A nanobody against PTS sugar transporter subunit IIB

The surface this nanobody covers is formed by two helices and a short loop of PTS sugar transporter subunit IIB, from Bacillota. It mixes acidic side chains and lysines with patches of hydrophobic carbon. The structures and outcomes that follow are a computer model's estimates, plausible perhaps, but never measured.

The target sequence, possibly one domain of the protein, is: MKPTILVCCASSVATSTIVAGKVREILDDQGFDVEVIQSSFAEMNSKIEMRHPCLIMVTGAVSTPEDIPALVATPFLTGIGKEAIIEKMCEIVGQAVAGK

The starting nanobody is: QVQLVETGGGLVQPGGSLKLSCAASGSGYYFSRMGWYRQAPGKQRELVATMAKYGYTESEDSVKGRFTISRDNAKNTVYLQMNSLKPEDTAVYYCNARVYRDGFYDYWGQGTQVTVSS

This is the structural model for those sequences.
């Protein structure tokens, strides 16, 4: 079963679509076979329970489960600190793709 | 600004070997993929091999088993080991770096000539 990344943004579906698009581009360019899904904060817990993501990418202040890695995705919108977030994202996803 | 410096081209006999090297410079860039393309006289530039930062590779079928791509991520350097060279491998070989910043950008080296001839 291929790993799932959940992108959850505070403001709108349009914002999470932008972030999810960038996440997909980067992970696809690395050759990772994964699924990227989107959520509002209101739907986040339901989607976590249904999809069991390996990584949650969030913009804004929201509580996430401690057993799932979470990264602040704001750099994809602002551009500040983007390289570091990309490296952390790819490290986590790469471990998940390798079957762990 | 990303700059790419290729080395290792030259003249070699059929069946011979060469190792190409390409070092990339530039700060603030995520070097997502690095690799090699080639252009023979009268032909379009074509993929030879690329390697993603985390190890995924793509290569042209005609070079599989003969050419091996590798990367040193600490040095932002990509290598192409070319074995069992054939006259049809004669081309200018270009280093490519696909980087991510606010989108994907491709940077190219100046090219290095590889000539396979007796």
């Amino acid at each position: 079963m291929k790993p799932t990344i959940l992108v959850c943004c505070a403001s709108s579906v349009a914002t999470s679509t932008i972030v999810a698009g960038k996440v997909r581009e980067i992970l696809d360019d690395q050759g990772f076979d994964v699924e990227v899904i989107q959520s509002s904060f209101a739907e986040m817990n339901s989607k976590i329970e249904m999809r069991h993501p390996c990584l949650i990418m969030v913009t804004g202040a929201v509580s996430t489960p401690e057993d799932i890695p979470a990264l602040v995705a704001t750099p994809f919108l602002t551009g500040i600190g983007k390289e570091a977030i990309i490296e952390k994202m790819c490290e986590i996803v790469g471990q998940a793709v390798a079957g762990k | 600004q990303v700059q790419l410096v290729e080395t290792g081209g030259g003249l070699v006999q059929p069946g011979g070997s060469l190792k190409l090297s390409c070092a990339a410079s530039g700060s603030g860039y995520y070097f997502s993929r690095m690799g090699w393309y080639r252009q023979a006289p009268g032909k379009q530039r074509e993929l030879v091999a690329t390697m993603a930062k985390y190890g995924y590779t793509e290569s042209e079928d005609s070079v599989k088993g003969r050419f091996t791509i590798s990367r040193d991520n600490a040095k932002n350097t990509v290598y192409l080991q070319m074995n069992s060279l054939k006259p049809e491998d004669t081309a200018v070989y270009y280093c490519n770096a696909r980087v991510y910043r606010d989108g994907f950008y491709d940077y190219w080296g100046q090219g290095t000539q590889v000539t396979v001839s007796s």

Numbering runs sequentially along each chain, without an antibody numbering scheme. On the target, one helix runs through Lys22 to Gln30, the loop carries Gly31 and Phe32, and the other helix runs through Lys82 to Glu91. Edits are always in the binder, and the residues they touch are the target's. Each trial is compared with the reference, the best design so far.

Trial 1 puts isoleucine in place of Ala52 in CDR2 and asparagine in place of Asp102 in CDR3. The alanine rests against the target's Gln30, while the aspartate only grazes Lys22 and Lys82. The variant ranks worse, and the model cannot place it reliably. Crowding near Gln30 or the lost negative charge could be responsible.

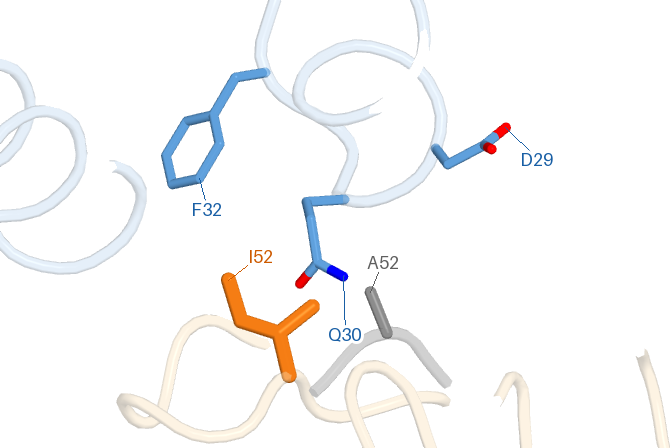
Isoleucine in place of Ala52, near Asp29, Gln30 and Phe32, with the old side chain gray, the new one orange and target residues blue. These views use one predicted model apiece and draw its polar contacts as dashes; some don't hold up in repeat predictions, and the text doesn't count them.

Trial 2 tries asparagine in place of Tyr54 in CDR2 and methionine in place of Tyr100 in CDR3. Tyr54 lies against the target's Phe32 and Cys90, with a backbone hydrogen bond to Gln30; Tyr100 covers Ile26, Lys82 and Ile86. The predicted effect is negative, and no dependable binding geometry emerges. Both edits remove a ring from largely hydrophobic surroundings, so either may matter.

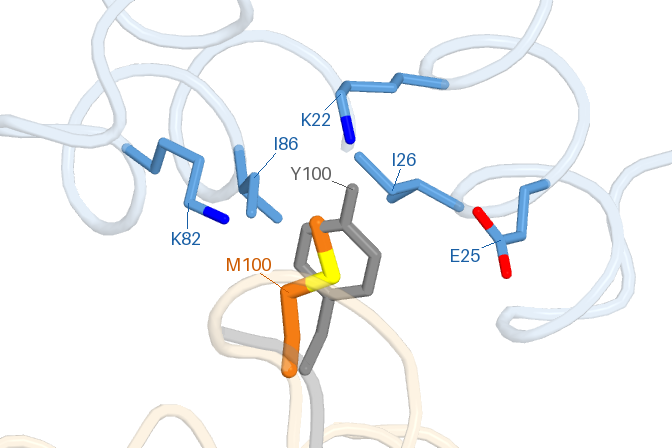
Methionine in place of Tyr100, with the target's Lys22, Glu25, Ile26, Lys82 and Ile86.

Trial 3 has alanine in place of Ser32, a CDR1 residue that hydrogen-bonds to the target's Asp29 and Gln30 and also reaches Gln30 through its backbone. The modelled interaction gets weaker, and the binder's position becomes uncertain. Since alanine is serine without the hydroxyl, that group's hydrogen bonds probably help locate the loop.

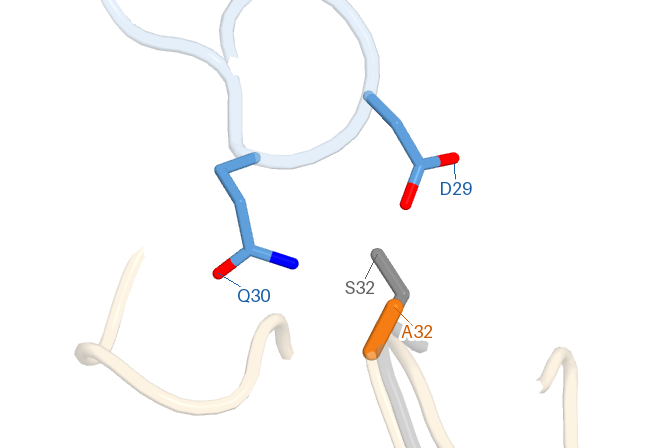
Alanine in place of Ser32, beside the target's Asp29 and Gln30.

Trial 4 combines arginine in place of Tyr30 in CDR1 with proline in place of Lys53 in CDR2. The tyrosine touches the target's Ile86 and Glu87; the lysine forms a salt bridge with Glu87 and a backbone hydrogen bond to Gln30. The pair is predicted to be harmful, leaving no trustworthy pose. Proline has neither a charge nor a backbone NH, and arginine lacks an aromatic face, but their effects cannot be separated.

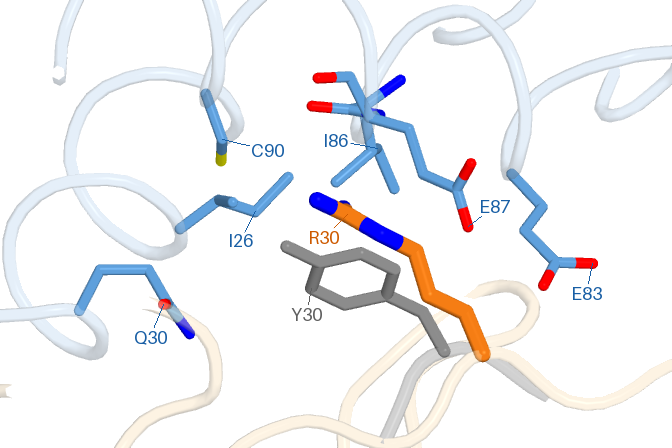
Arginine in place of Tyr30, laid onto the earlier design's pose, near the target's Ile26, Gln30, Ile86 and Glu87.

Trial 5 puts tryptophan in place of Tyr30, the ring that touches the target's Ile86 and Glu87. The modelled interface improves, and this becomes the reference. Tryptophan keeps those neighbors and adds Ile26, Gln30, Glu83 and Cys90, so its larger ring probably helps by spanning both helices. Elsewhere, the binder's Tyr100 reaches Glu25 and its Asp102 pairs with Lys22, although Ser32 loses its side-chain bond to Gln30.

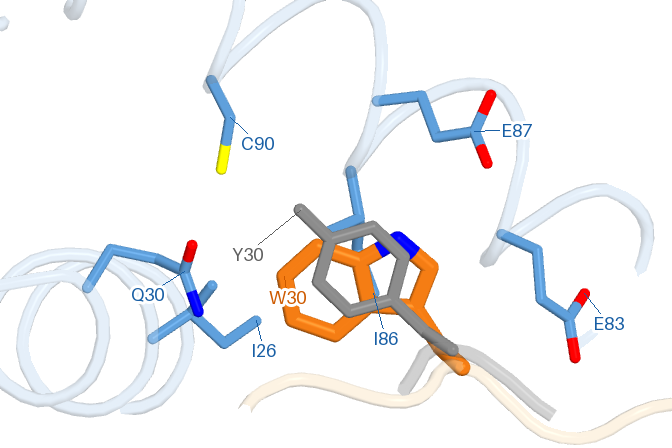
Tryptophan in place of Tyr30, among the target's Ile26, Gln30, Glu83, Ile86, Glu87 and Cys90.

Trial 6 introduces aspartate in place of Ser32 and alanine in place of Tyr100. The serine bonds to the target's Asp29 and, through its backbone, Gln30; the tyrosine bonds to Glu25 and covers Ile26 and Ile86. This ranks far worse, with no convincing placement. Aspartate may be repelled by Asp29, and alanine may leave the isoleucines uncovered.

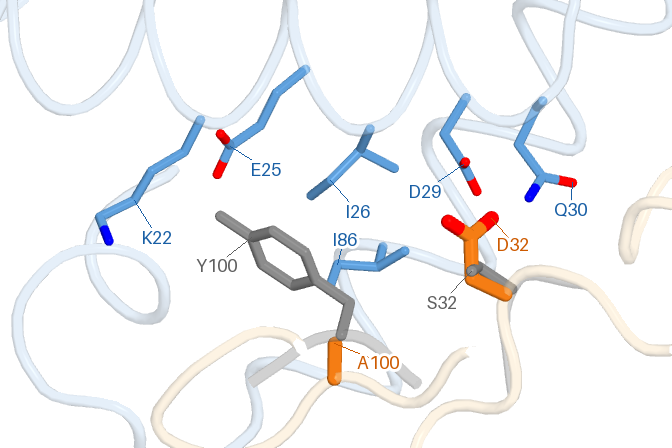
Alanine in place of Tyr100 and aspartate in place of Ser32, laid onto the earlier pose, near the target's Glu25, Ile26, Asp29, Gln30 and Ile86.

Trial 7 uses tyrosine in place of Trp30 and arginine in place of Lys53. The tryptophan spans the target's helices, and the lysine contacts Gln30 and Glu87. The modelled interaction gets much weaker, and the pose is unresolved. The smaller ring presumably gives up coverage, but the starting design has a defined pose with tyrosine here, so arginine may contribute despite keeping the charge.

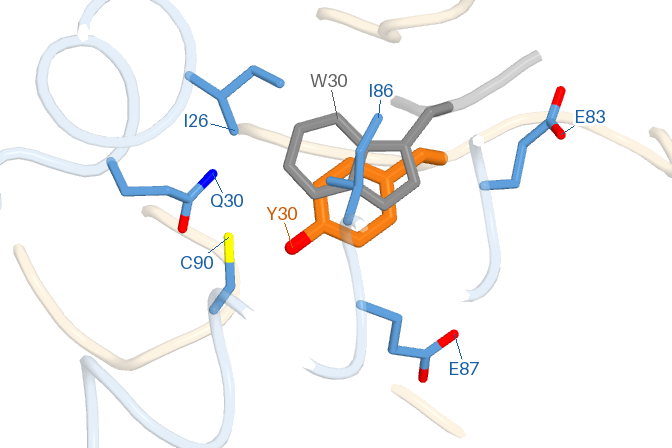
Tyrosine in place of Trp30, near the target's Ile26, Gln30, Glu83, Ile86, Glu87 and Cys90.

Trial 8 places serine in place of Trp30, which contacts the target from Ile26 and Gln30 across to Ile86 and Cys90. The modelled interface deteriorates. Serine makes only a hydrogen bond to Glu83, and the binder's Lys53 loses its salt bridge, while Tyr54 settles against Gln30 and Glu87. A small polar group apparently cannot replace broad surface coverage.

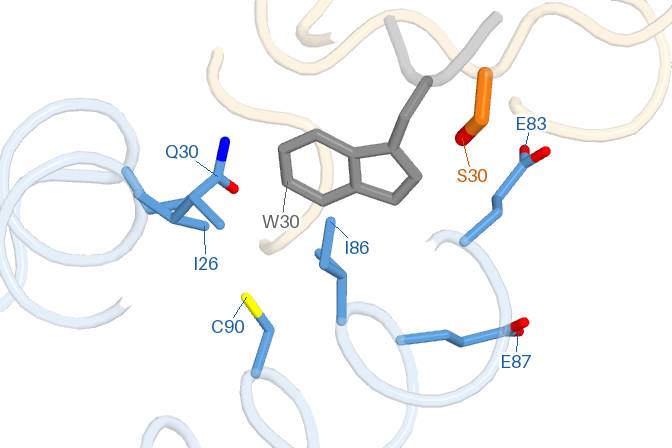
Serine in place of Trp30, near the target's Ile26, Glu83, Ile86 and Glu87.

Trial 9 tests phenylalanine in place of Asp102, which forms a salt bridge with the target's Lys22. The predicted effect is negative. The ring merely brushes Lys82, and the binder's Tyr100 no longer rests against Glu25. The edit seems to surrender a charge pair without finding a hydrophobic surface in return.

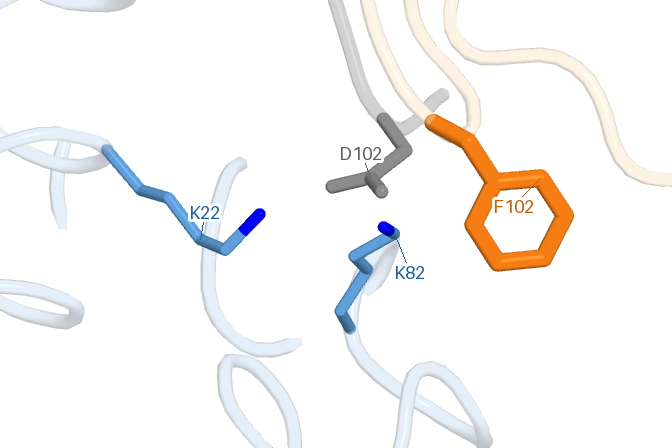
Phenylalanine in place of Asp102, with the target's Lys22 and Lys82.

Trial 10 puts tyrosine in place of Arg33 in CDR1. The arginine lies against the target's Asp29, bonding to its backbone and pairing with its charge. The variant ranks worse. Tyrosine keeps the contact and the hydrogen bond but cannot form the salt bridge. The binder's Ala52 and Tyr56 also lose contacts around Gln30 and Gly31, so both charge and local fit may be involved.

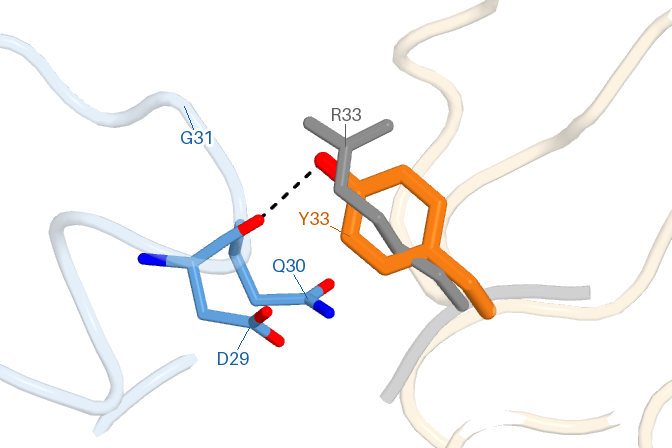
Tyrosine in place of Arg33, beside the target's Asp29, Gln30 and Gly31.

Trial 11 has phenylalanine in place of both Tyr54 and Tyr100. Besides their ring contacts, Tyr54 hydrogen-bonds to the backbone of the target's Glu87, and Tyr100 to Glu25. The modelled interaction gets stronger, and both edits enter the reference. Phe54 stays against the target's Phe32 and Cys90 and adds Glu91, while Phe100 covers Lys22, Ile26 and Ile86. The binder's Trp30 and Ser32 gain hydrogen bonds to Glu87 and Gln30 respectively, and Asp102 loses its salt bridge. The rings seem to matter more than their hydroxyls, though neither edit can be credited alone.

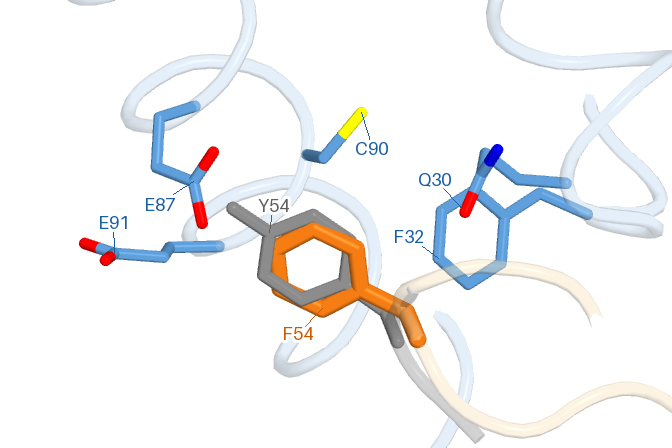
Phenylalanine in place of Tyr54, with the target's Gln30, Phe32, Glu87, Cys90 and Glu91.

Trial 12 tries leucine in place of Ser32, whose hydroxyl bonds to the target's Asp29 and Gln30. The predicted effect is strongly negative. Only the backbone bond to Gln30 survives, and the binder's Trp30 loses Ile26, Gln30 and its bond to Glu87. A new salt bridge from Arg33 to Asp29 does not compensate. Leucine probably both removes polar bonds and displaces the tryptophan.

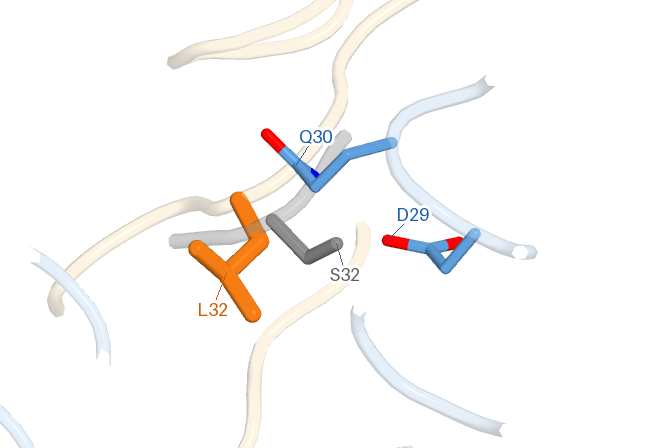
Leucine in place of Ser32, beside the target's Asp29 and Gln30.

Trial 13 brings histidine in place of Tyr56 in CDR2 and leucine in place of Phe104 in CDR3. The tyrosine touches the target's Gln30 and Gly31, the phenylalanine Glu25, Ile26 and Asp29. Together they are predicted to be helpful, and both are carried forward. Histidine keeps the same neighbors; leucine gives up Ile26 but gains a backbone hydrogen bond to Glu25. A smaller side chain may let CDR3 sit closer, but the contacts do not establish which edit helps.

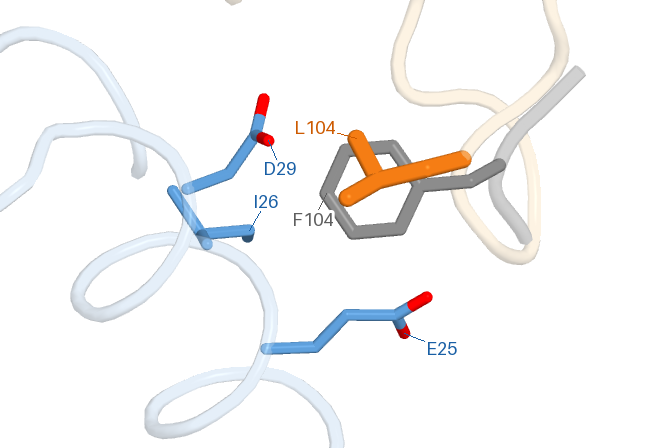
Leucine in place of Phe104, with the target's Glu25, Ile26 and Asp29.

Trial 14 puts glutamate in place of Arg33 and leucine in place of Arg98 in CDR3. Both arginines engage the target's Asp29, the first at its backbone and the second through a salt bridge. The modelled interface deteriorates sharply, and no reliable pose is found. Replacing two positive charges with a negative and a neutral group probably makes this acidic spot repulsive.

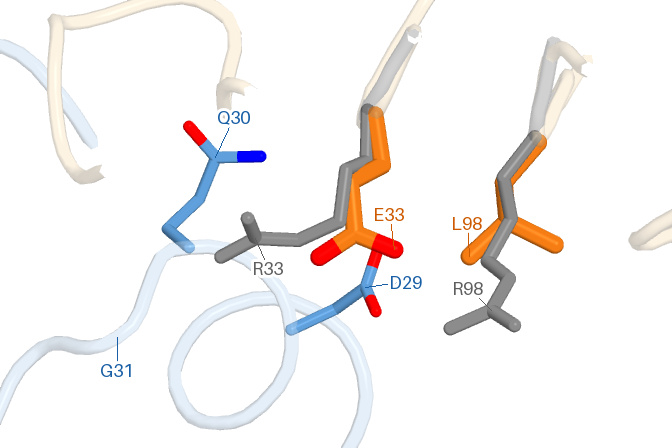
Glutamate in place of Arg33 and leucine in place of Arg98, laid onto the earlier pose, near the target's Asp29, Gln30 and Gly31.

Trial 15 sets leucine in place of Ser32 in the updated reference, where serine still bonds to the target's Asp29 and Gln30. It ranks far worse. Leucine now presses against Gln30, but the hydroxyl's bonds are gone and the binder's Trp30 again loses Ile26, Gln30 and its hydrogen bond. The repetition supports the idea of a cramped, polar site.

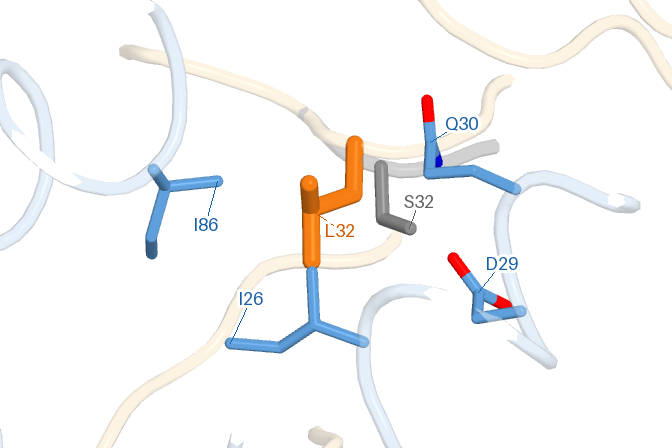
Leucine in place of Ser32, with the target's Ile26, Asp29, Gln30 and Ile86.

Trial 16 takes leucine in place of Arg98 alone, removing the side chain that pairs with the target's Asp29. The modelled interaction gets weaker. Leucine hardly reaches Asp29, and the binder's Arg33 takes over the salt bridge, while Ser32 and His56 each lose a contact with Gln30. That partial substitute may explain why the loss is milder than in trial 14.

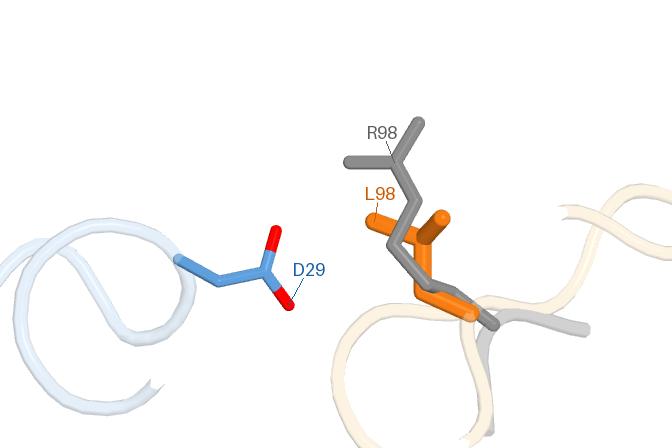
Leucine in place of Arg98, beside the target's Asp29.

Trial 17 combines histidine in place of Ser32 with arginine in place of Leu104. The serine bonds to the target's Asp29 and Gln30; the leucine touches Glu25 and Asp29, with a backbone bond to Glu25. The pair is predicted to be very harmful. Arginine forms salt bridges with Glu25 and Asp29 but loses the backbone bond. Histidine leans onto Ile26 and Ile86, while the binder's Trp30 loses Ile26, Glu83 and its bond to Glu87. The resemblance to leucine at position 32 suggests crowding, though arginine's share is unknown.

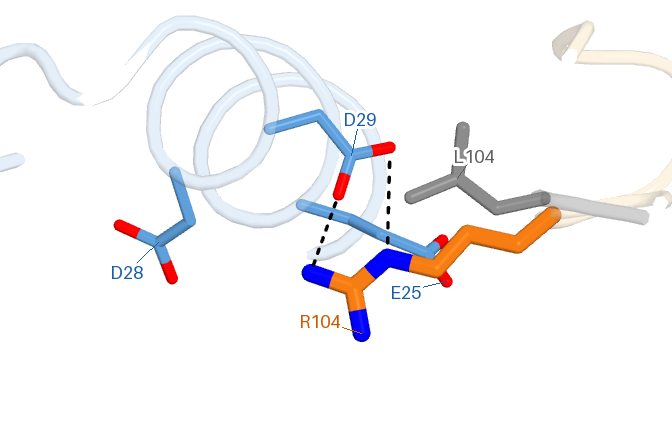
Arginine in place of Leu104, with the target's Glu25, Asp28 and Asp29.

Trial 18 puts methionine in place of Trp30, which spans the target's helices and hydrogen-bonds to Glu87. The modelled interaction gets much weaker. Methionine touches only Ile86, and the binder's Phe54 loses the target's Phe32 and Glu91, despite a new salt bridge from Lys53 to Glu83. Hydrophobicity alone seems insufficient without the broad, rigid ring.

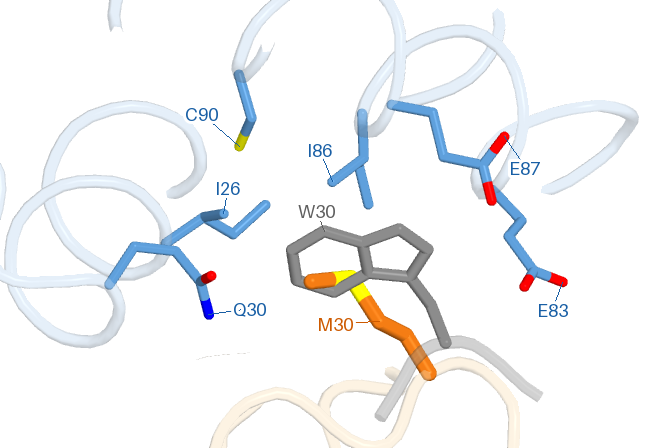
Methionine in place of Trp30, near the target's Ile26, Gln30, Glu83, Ile86, Glu87 and Cys90.

The best design overall comes from trial 13. It carries Trp30, Phe54, His56, Phe100 and Leu104, ranks far better than the start, and has a confidently predicted interface.

Its sequence is: QVQLVETGGGLVQPGGSLKLSCAASGSGYWFSRMGWYRQAPGKQRELVATMAKFGHTESEDSVKGRFTISRDNAKNTVYLQMNSLKPEDTAVYYCNARVFRDGLYDYWGQGTQVTVSS

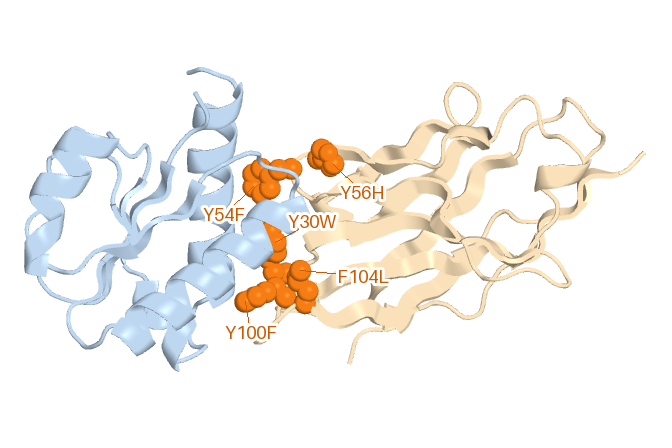
The final complex, with the target pale blue, the binder pale orange and side chains that differ from the start as orange spheres.

For this target, the predictions favor aromatic cover across the helices and polar contacts where the first helix ends. Binder position 30 does best with tryptophan, reaching the target's Ile26, Ile86 and Cys90 and bonding to Glu87. Position 32 favors a small, neutral serine for Asp29 and Gln30. Arginines at 33 and 98 suit Asp29, and the binder's Lys53 pairs with Glu87. Phenylalanine at 54 covers the target's Phe32 and Cys90, and at 100 its Ile26 and Ile86. These rings, like the binder's His56 and Leu104, are supported only as pairs of edits.

The predictions argue against shrinking binder residue 30, enlarging residue 32 or removing its hydroxyl, placing a ring at 102, and withdrawing positive charge from around the target's Asp29. New salt bridges are no guarantee of predicted improvement, especially when the tryptophan loses its fit.